# Mutating a nanobody against the toxin YhaV

The starting design was a 124-residue nanobody (VHH), modeled against the toxin YhaV from Planktothrix. Every structure here was computed, so each effect on binding is a prediction and not a measurement.

Target, possibly one domain of the protein: MNFLLCNGCKIYFHPAFLGYYNELVSRVKKLESKRNPDEFAKHPEVKLLKSLIRLITEIIPADPTATYFQLHGDLSNYKRVKKMGLEKRHRLFFKYNEDEKEIVILWLGFPRKQGDKKDCYTVFTKMVESGKFPDSFKELVEDSSIGNFEEF

Starting nanobody: QVQLQQSGGGLVQAGGSLRLSCAASGRGAGKGNMGWFRQAPGKEREFVGGILRLAGTATYADSVRGRFTISRDDAKATVYLQMNSLKPEDTAVYYCATTKNVLIINKPEVYSIWGQGTQVTVSS

Predicted structure:
Amino acid sequence: MNFLLCNGCKIYFHPAFLGYYNELVSRVKKLESKRNPDEFAKHPEVKLLKSLIRLITEIIPADPTATYFQLHGDLSNYKRVKKMGLEKRHRLFFKYNEDEKEIVILWLGFPRKQGDKKDCYTVFTKMVESGKFPDSFKELVEDSSIGNFEEF
Amino acid sequence: QVQLQQSGGGLVQAGGSLRLSCAASGRGAGKGNMGWFRQAPGKEREFVGGILRLAGTATYADSVRGRFTISRDDAKATVYLQMNSLKPEDTAVYYCATTKNVLIINKPEVYSIWGQGTQVTVSS
């Protein structure tokens, strides 16, 4: 199975996240070829990509059960990152299985258009209700092990 | 176009330390993620650790976590593997490799460019 190993955790990427991540990487590569290093480093998409990598490889696996990741109510089985290098309205959703030390990165939520008042939680709730993320953690990992690479 | 030149390695007693170097040159040098792998005789190549270029974060196999450290010198396009508290079980040919900016760097299949290999032998 395709996973990233960080701090004793196996990290999987759901297609809902990985599709966006791969497109972001593609855009950042184009920016790098067109910009000097200082302008490249300041670009919002480069900052976002660096923040996502840090969240995935350092922050989340350092303490996946941290209370500041917890969600309540209908989403209590899921976790999310806010702030920590993300823009104010962005949320990185994930799920954690403590017994197996497995993390699945699910989705980066952000407003799709200017002025959109639907927050990420409303959209994420609909994704969960539609069955996009299997209730079984094993099935979720299986869904997140296929097509995990962008080859260049 | 990227080429990887390894150096370091050799014979060391258990408990000792070694530092391996992997210098990238050519078109595209320093623009990818870097991984370290090792292969003992009769065994498959296994992940040791890797570094993600953009964030500079490193990940490690459980068998070496806490003993090995990966660092990078961007000016030299060189990645280092500092190996401390070496054990006879660490004896292997060590390879560095580079790949694009993918997240899953612990699979040898994602690497298209490999260094020549460096023997590390740890005696008891």
């Amino acid at each position: 199975m395709n996973f990233l190993l960080c701090n004793g955790c196996k990290i999987y990427f759901h297609p809902a996240f990985l599709g966006y991540y791969n497109e972001l990487v593609s855009r950042v590569k184009k920016l790098e070829s067109k910009r000097n290093p200082d302008e490249f480093a300041k670009h919002p998409e480069v900052k976002l990509l660096k923040s996502l990598i840090r969240l995935i490889t350092e922050i989340i696996p350092a303490d996946p059960t941290a209370t500041y990741f917890q969600l309540h109510g209908d989403l209590s089985n899921y976790k999310r990152v806010k702030k920590m290098g993300l823009e104010k309205r962005h949320r990185l959703f994930f799920k954690y299985n403590e017994d197996e030390k497995e993390i699945v990165i699910l989705w980066l939520g952000f407003p799709r258009k200017q002025g959109d008042k639907k927050d990420c939680y409303t959209v994420f709730t609909k994704m969960v209700e539609s069955g996009k993320f299997p209730d079984s953690f094993k099935e979720l990992v299986e869904d997140s092990s296929i097509g995990n690479f962008e080859e260049f | 176009q990227v080429q990887l030149q390894q150096s370091g390695g050799g014979l060391v007693q258990a408990g000792g330390s070694l530092r391996l170097s992997c210098a990238a040159s050519g078109r595209g040098a320093g623009k990818g993620n870097m991984g370290w792998f090792r292969q003992a005789p009769g065994k498959e190549r296994e992940f040791v650790g890797g570094i993600l270029r953009l964030a500079g974060t490193a990940t490690y196999a459980d068998s070496v976590r806490g003993r090995f450290t990966i660092s990078r010198d961007d000016a030299k396009a060189t990645v280092y593997l500092q190996m401390n508290s070496l054990k006879p079980e660490d004896t292997a040919v060590y390879y560095c490799a580079t790949t694009k900016n993918v997240l899953i760097i612990n699979k040898p299949e994602v690497y298209s460019i490999w260094g020549q290999g460096t023997q590390v032998t740890v005696s008891s």

Residues are numbered sequentially along each chain, without an antibody numbering scheme.

In CDR2, L52, L54 and A55 gathered around target I53, while R53 formed a salt bridge with target E32. Binder T57 hydrogen-bonded to target T57, and T59 touched target C6. In CDR3, L103 lay against target F13 and Y21, I104 reached target F3, F13 and F149, and N106 and K107 hydrogen-bonded to the target's N-terminal backbone.

Each variant was built from and compared with the parent sequence, the best design up to that point.

## N101→F

With N101→F in CDR3, binding was expected to stay about level with the parent sequence. The asparagine had only grazed target V25, K29 and F152, whereas the ring rested against V25 and K29. Binder L54 lost target F40, however, so gains and losses may have canceled. The mutation was not kept.

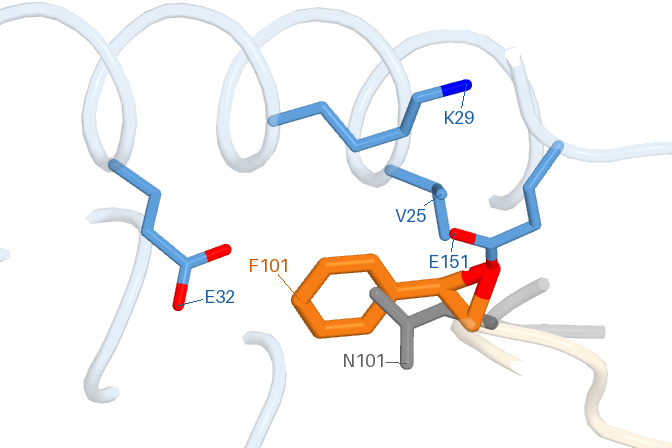
N101→F near target V25, K29 and E32, with the old side chain gray, the new one orange and target residues blue. Throughout, dashed lines are the polar contacts of just the one model drawn; the discussion ignores those that don't recur across predictions.

## R53→K/T59→M/I104→Y/N106→F

R53→K/T59→M/I104→Y/N106→F greatly weakened predicted binding. No reliable pose emerged, leaving the cause uncertain. Lysine preserved the charge facing target E32, but phenylalanine's side chain could not replace N106's hydrogen bond to the backbone of target F3.

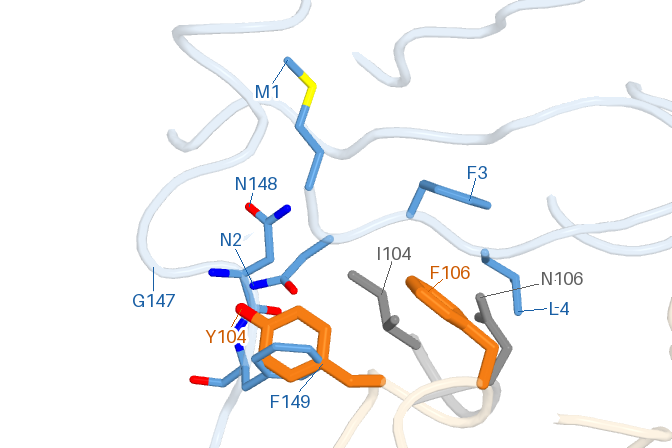
I104→Y/N106→F on the parent's pose, near target F3, L4 and F149.

## L54→Y/N101→V/L103→F/I104→Y

Predicted affinity after L54→Y/N101→V/L103→F/I104→Y was far lower, and the complex could not be modeled with confidence. Three aliphatic side chains already fitted against the target became aromatic, so crowding was a plausible cause.

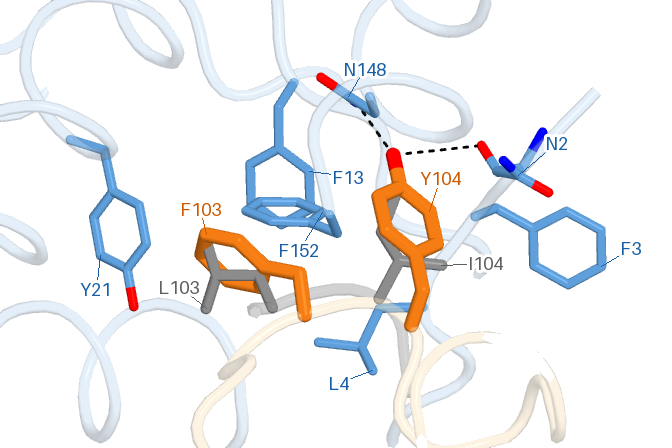
L103→F/I104→Y near target F3, F13 and Y21.

## I104→L/K107→R

With I104→L/K107→R, the binder was predicted to grip the target better. L104 kept target N2, F3 and F149, gave up F13 and N148, and picked up L4. R107 retained the hydrogen bond to target M1's backbone. Nearby, binder N101 gained a backbone hydrogen bond with target F152, and L103 reached target F149. These conservative mutations may have reseated CDR3, and both entered the parent sequence.

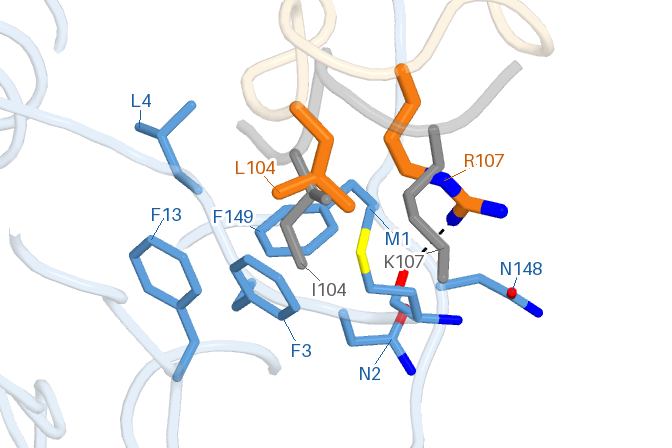
I104→L/K107→R beside target M1, N2, F3 and L4.

## L54→Y/L103→I

Once L54→Y/L103→I was introduced, binding was expected to fall sharply, and no dependable pose was found. L54 had rested on target L49, K50 and I53, and L103 on target L4, F13, I53 and F149. Tyrosine's bulk or isoleucine's branch near the backbone could have spoiled either fit.

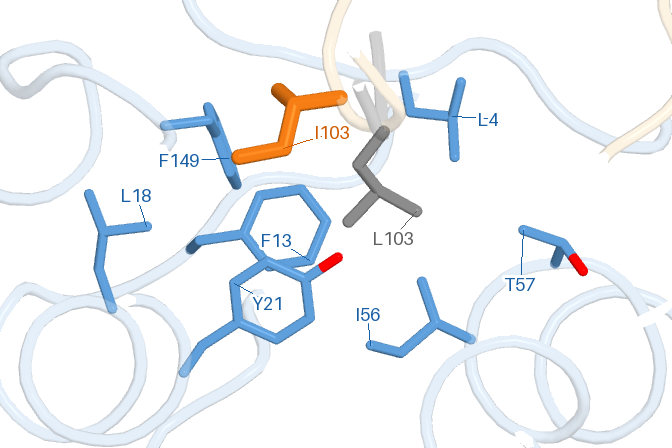
L103→I on the parent's pose, among target L4, F13 and Y21.

## R53→I/T59→A/N101→D/N106→E

R53→I/T59→A/N101→D/N106→E severely weakened modeled binding, leaving the binder's position unresolved. Isoleucine could not form a salt bridge with target E32, and aspartate would have brought negative charge near target E151. Either might have contributed.

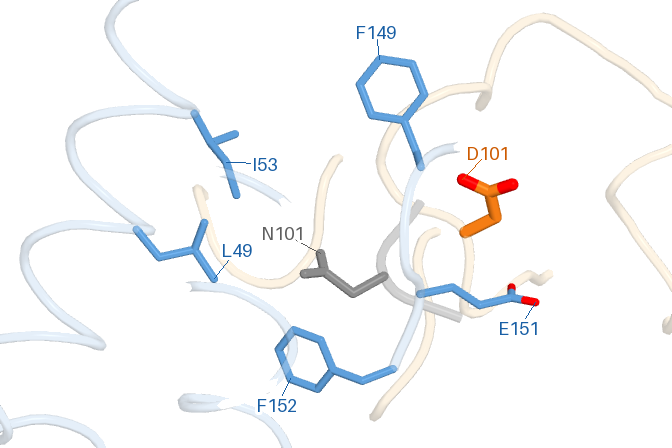
N101→D on the parent's pose, near target F149, E151 and F152.

## L54→Y/K100→F/N101→V/L104→F

Computed affinity following L54→Y/K100→F/N101→V/L104→F was much lower, with no trustworthy pose. K100 had lain against target E151 and F152, and its mutation removed a positive charge beside that glutamate. Rings at 54 and 104 may also have been too large for the space the leucines filled.

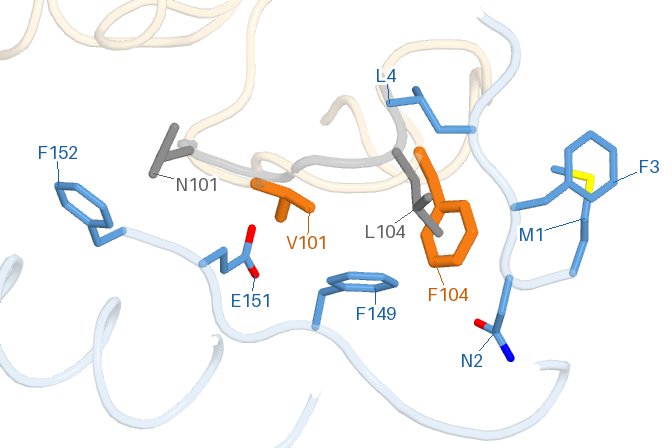
N101→V/L104→F on the parent's pose, near target F3, F149 and F152.

## V110→T

With V110→T, the modeled binder gripped the target less well. Neither side chain at this CDR3 position touched the target consistently, so direct contacts did not explain the decline. The backbone hydrogen bond with target F152 moved from binder N101 to K100, suggesting a shift in the loop.

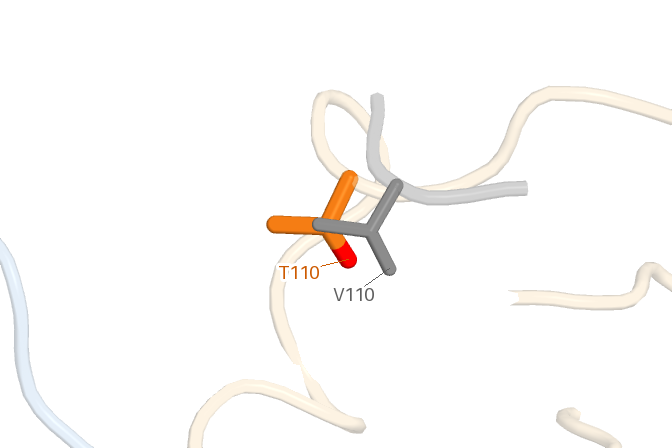
V110→T, with no target residue close enough to draw.

## R53→G/N101→D/L104→F/N106→A

For R53→G/N101→D/L104→F/N106→A, binding was expected to drop steeply, and the binder could not be placed reliably. Glycine removed the side chain that paired with target E32, while phenylalanine added bulk beside target F3 and F149. Their separate effects could not be judged.

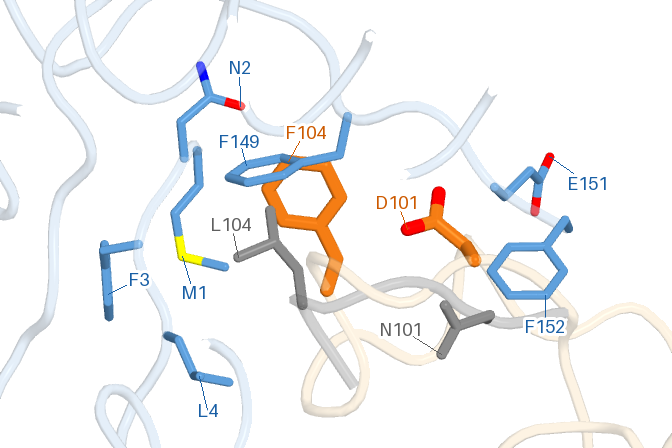
N101→D/L104→F on the parent's pose, near target F3, F149 and E151.

## A55→W/T59→M

A55→W/T59→M, both in CDR2, weakened predicted binding. Tryptophan extended alanine's contact with target I53 to L49 and K50, but binder L54 lost those same residues. Methionine left target C6 for target T57, which binder L52 stopped touching. The larger side chains seemed to displace their neighbors more than add to the interface.

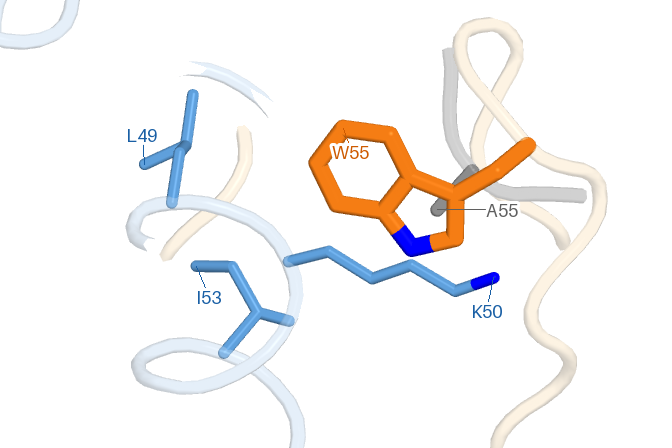
A55→W beside target L49, K50 and I53, with the parent laid onto the new pose.

## L52→T/V102→F/L104→I/V110→T

Predicted affinity after L52→T/V102→F/L104→I/V110→T came out higher. V102 had touched only target E151, whereas F102 spread across target V25, V28, K29 and L49 and made a backbone hydrogen bond to E151. Covering this largely nonpolar helical patch was the likeliest benefit, although F102 was never tested alone.

T52 kept only target I53, I104 kept only target F149, and T110 made no lasting contact. All four mutations entered the parent sequence, including V110→T, which had been unfavorable by itself.

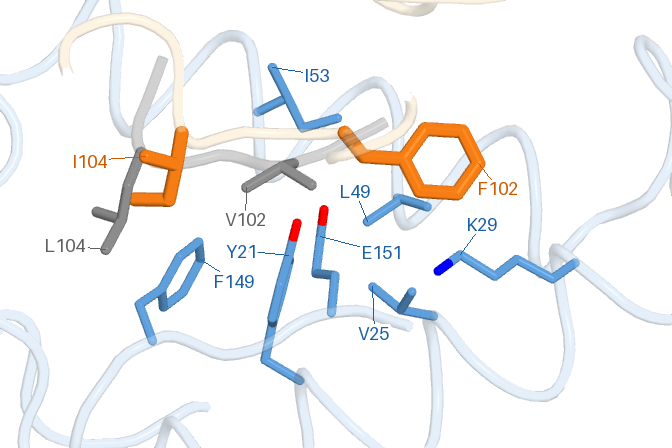
V102→F/L104→I near target V25, K29, L49 and F149, with the parent laid onto the new pose.

## R53→H/N101→Y

With R53→H/N101→Y, the predicted grip was far worse. Histidine, usually uncharged, made a hydrogen bond to target E32 in place of the salt bridge. Tyrosine rested on target K29 and gave up N101's hydrogen bond to target E151. Since a ring at 101 had been tolerated in an earlier parent, the lost charge was the stronger suspect.

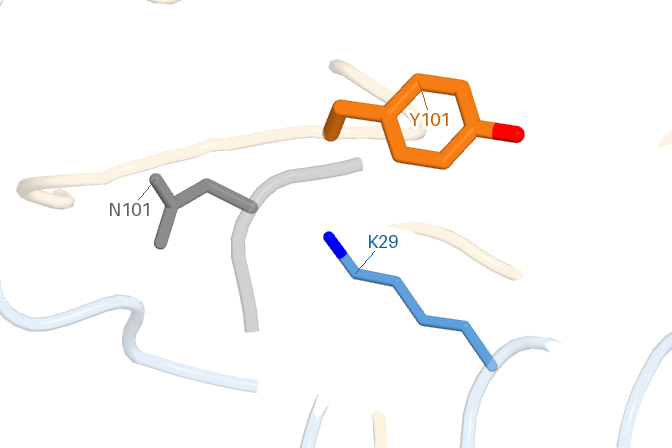
N101→Y beside target K29, with the parent laid onto the new pose.

## L54→M

After L54→M, binding was expected to remain about the same. Leucine had touched target V46, L49, K50 and I53, while methionine held only I53. Binder N106 meanwhile gained a hydrogen bond to target L5's backbone, perhaps compensating. The parent sequence kept leucine.

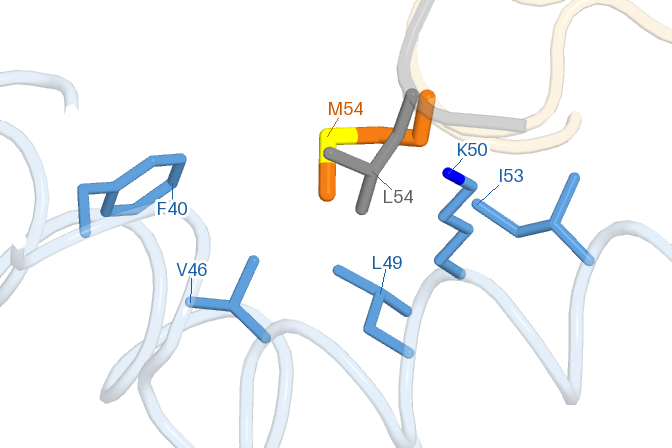
L54→M near target V46, L49, K50 and I53.

## L54→F/K100→E/I104→R/I105→L

L54→F/K100→E/I104→R/I105→L greatly weakened computed binding and gave no credible pose. K100 and I105 had only brushed the target, but glutamate at 100 might have repelled target E151. Arginine also put a charge where I104 had met target F149, and position 54 again carried a ring.

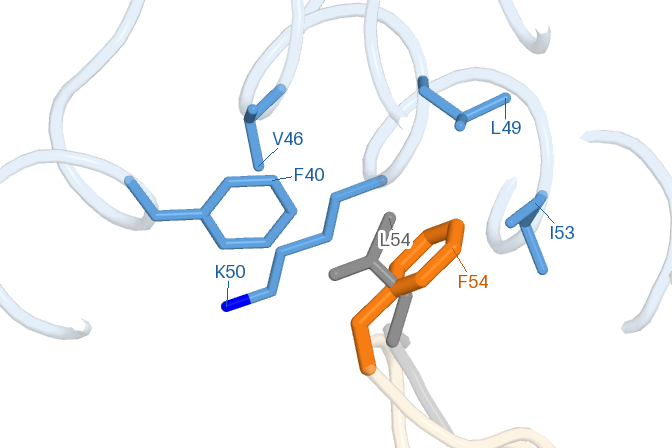
L54→F on the parent's pose, near target F40, L49 and I53.

## L54→A/T59→I/F102→I/N106→R

Modeled affinity following L54→A/T59→I/F102→I/N106→R was far lower, and the pose was undetermined. Smaller side chains at 54 and 102 probably left the target's helices less well covered. Arginine may also have been too long to reproduce N106's hydrogen bond to target F3.

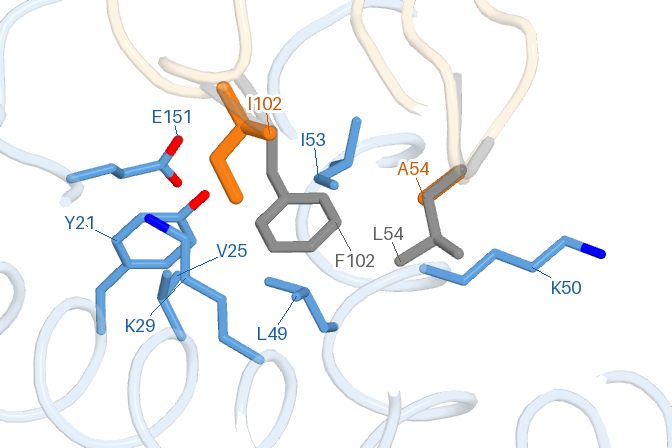
L54→A/F102→I on the parent's pose, near target V25, L49 and I53.

## T59→V/N101→Q/F102→W/L103→F

With T59→V/N101→Q/F102→W/L103→F, the binder was expected to hold the target much less tightly. W102 kept target K29 and L49 but lost V25, V28 and the bond to E151, and F103 lost target L4. Q101 exchanged target E151 for F149, while V59 added target T57. The larger adjacent side chains at 102 and 103 apparently fitted less well.

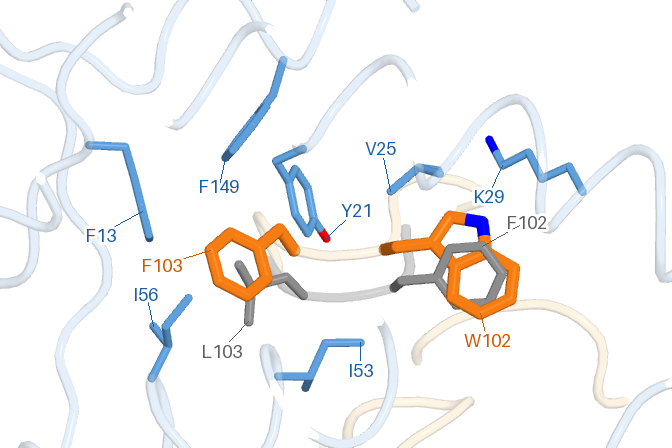
F102→W/L103→F among target F13, Y21, V25 and K29.

## R107→L

Once R107→L was made, binding was expected to increase. Arginine's hydrogen bond to target N2 gave way to leucine resting against that residue. Next door, binder N106 gained contact with target L5 and a hydrogen bond to its backbone. A shorter, uncharged side chain may have let CDR3 settle against the target's N-terminal segment. L107 entered the parent sequence.

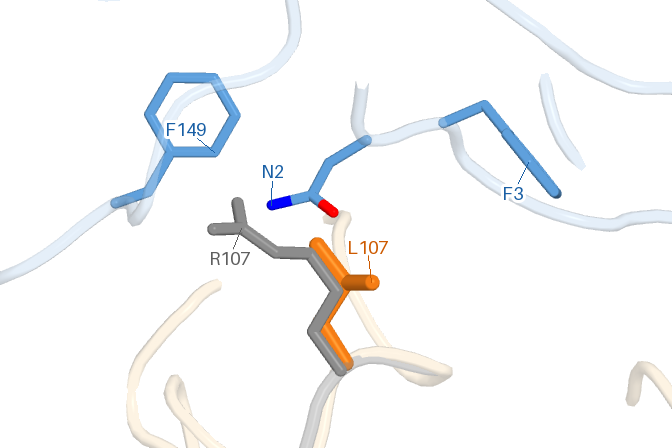
R107→L near target N2, F3 and F149.

## R53→E/N101→F/F102→Y/L103→M

R53→E/N101→F/F102→Y/L103→M sharply weakened predicted binding, and no convincing pose remained. Glutamate would have set like charge against target E32, and tyrosine would have added a hydroxyl to a mostly nonpolar contact. Neither explanation could be separated from the mutations at 101 and 103.

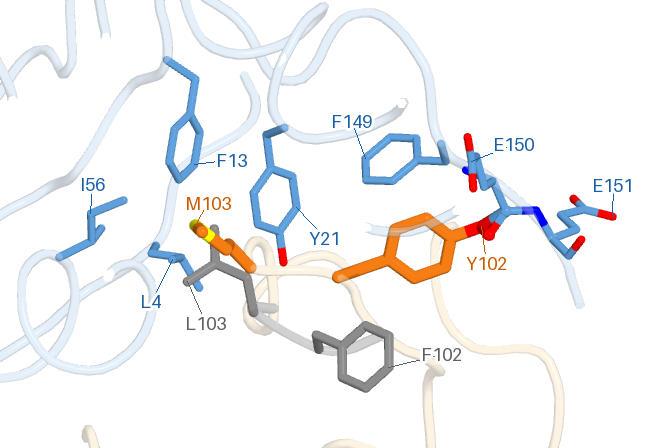
F102→Y/L103→M near target F13, Y21 and F149.

## The resulting design

The best design was the R107→L variant, with a confidently modeled interface and predicted binding far better than at the start. Its net mutations were L52→T/V102→F/K107→L/V110→T, position 104 having returned to isoleucine.

Final nanobody: QVQLQQSGGGLVQAGGSLRLSCAASGRGAGKGNMGWFRQAPGKEREFVGGITRLAGTATYADSVRGRFTISRDDAKATVYLQMNSLKPEDTAVYYCATTKNFLIINLPETYSIWGQGTQVTVSS

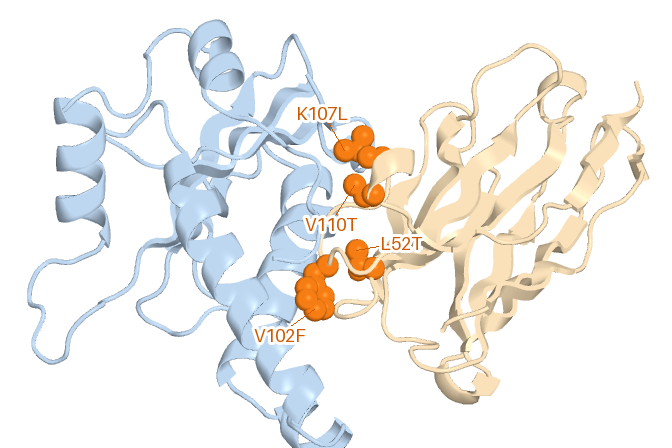
The final complex, with the target pale blue, the binder pale orange and side chains differing from the start as orange spheres.

## What this target wants from a binder

The predictions favored a closely fitted hydrophobic CDR3. Phenylalanine at 102 covered target V25, V28, K29 and L49, and leucine at 103 met target L4, F13, Y21, I53 and I56. Isoleucine or leucine at 104 lay against target F149. N106 hydrogen-bonded to the backbone of target F3 and L5, and leucine was preferred to arginine at 107, the only improvement isolated to one mutation.

In CDR2, the predictions favored R53 opposite target E32, leucine or methionine at 54, and a small residue at 55, both against target I53. Threonines at 57 and 59 maintained contact with target T57 and C6.

The models disfavored variants that replaced R53, F102, L103 or N106, or placed aromatic rings at 54, 55 or 104. Those mutations always came with others, so each warning is tentative. Extra bulk by itself was no guide: the ring that accompanied an improvement covered a patch its smaller predecessor had not reached.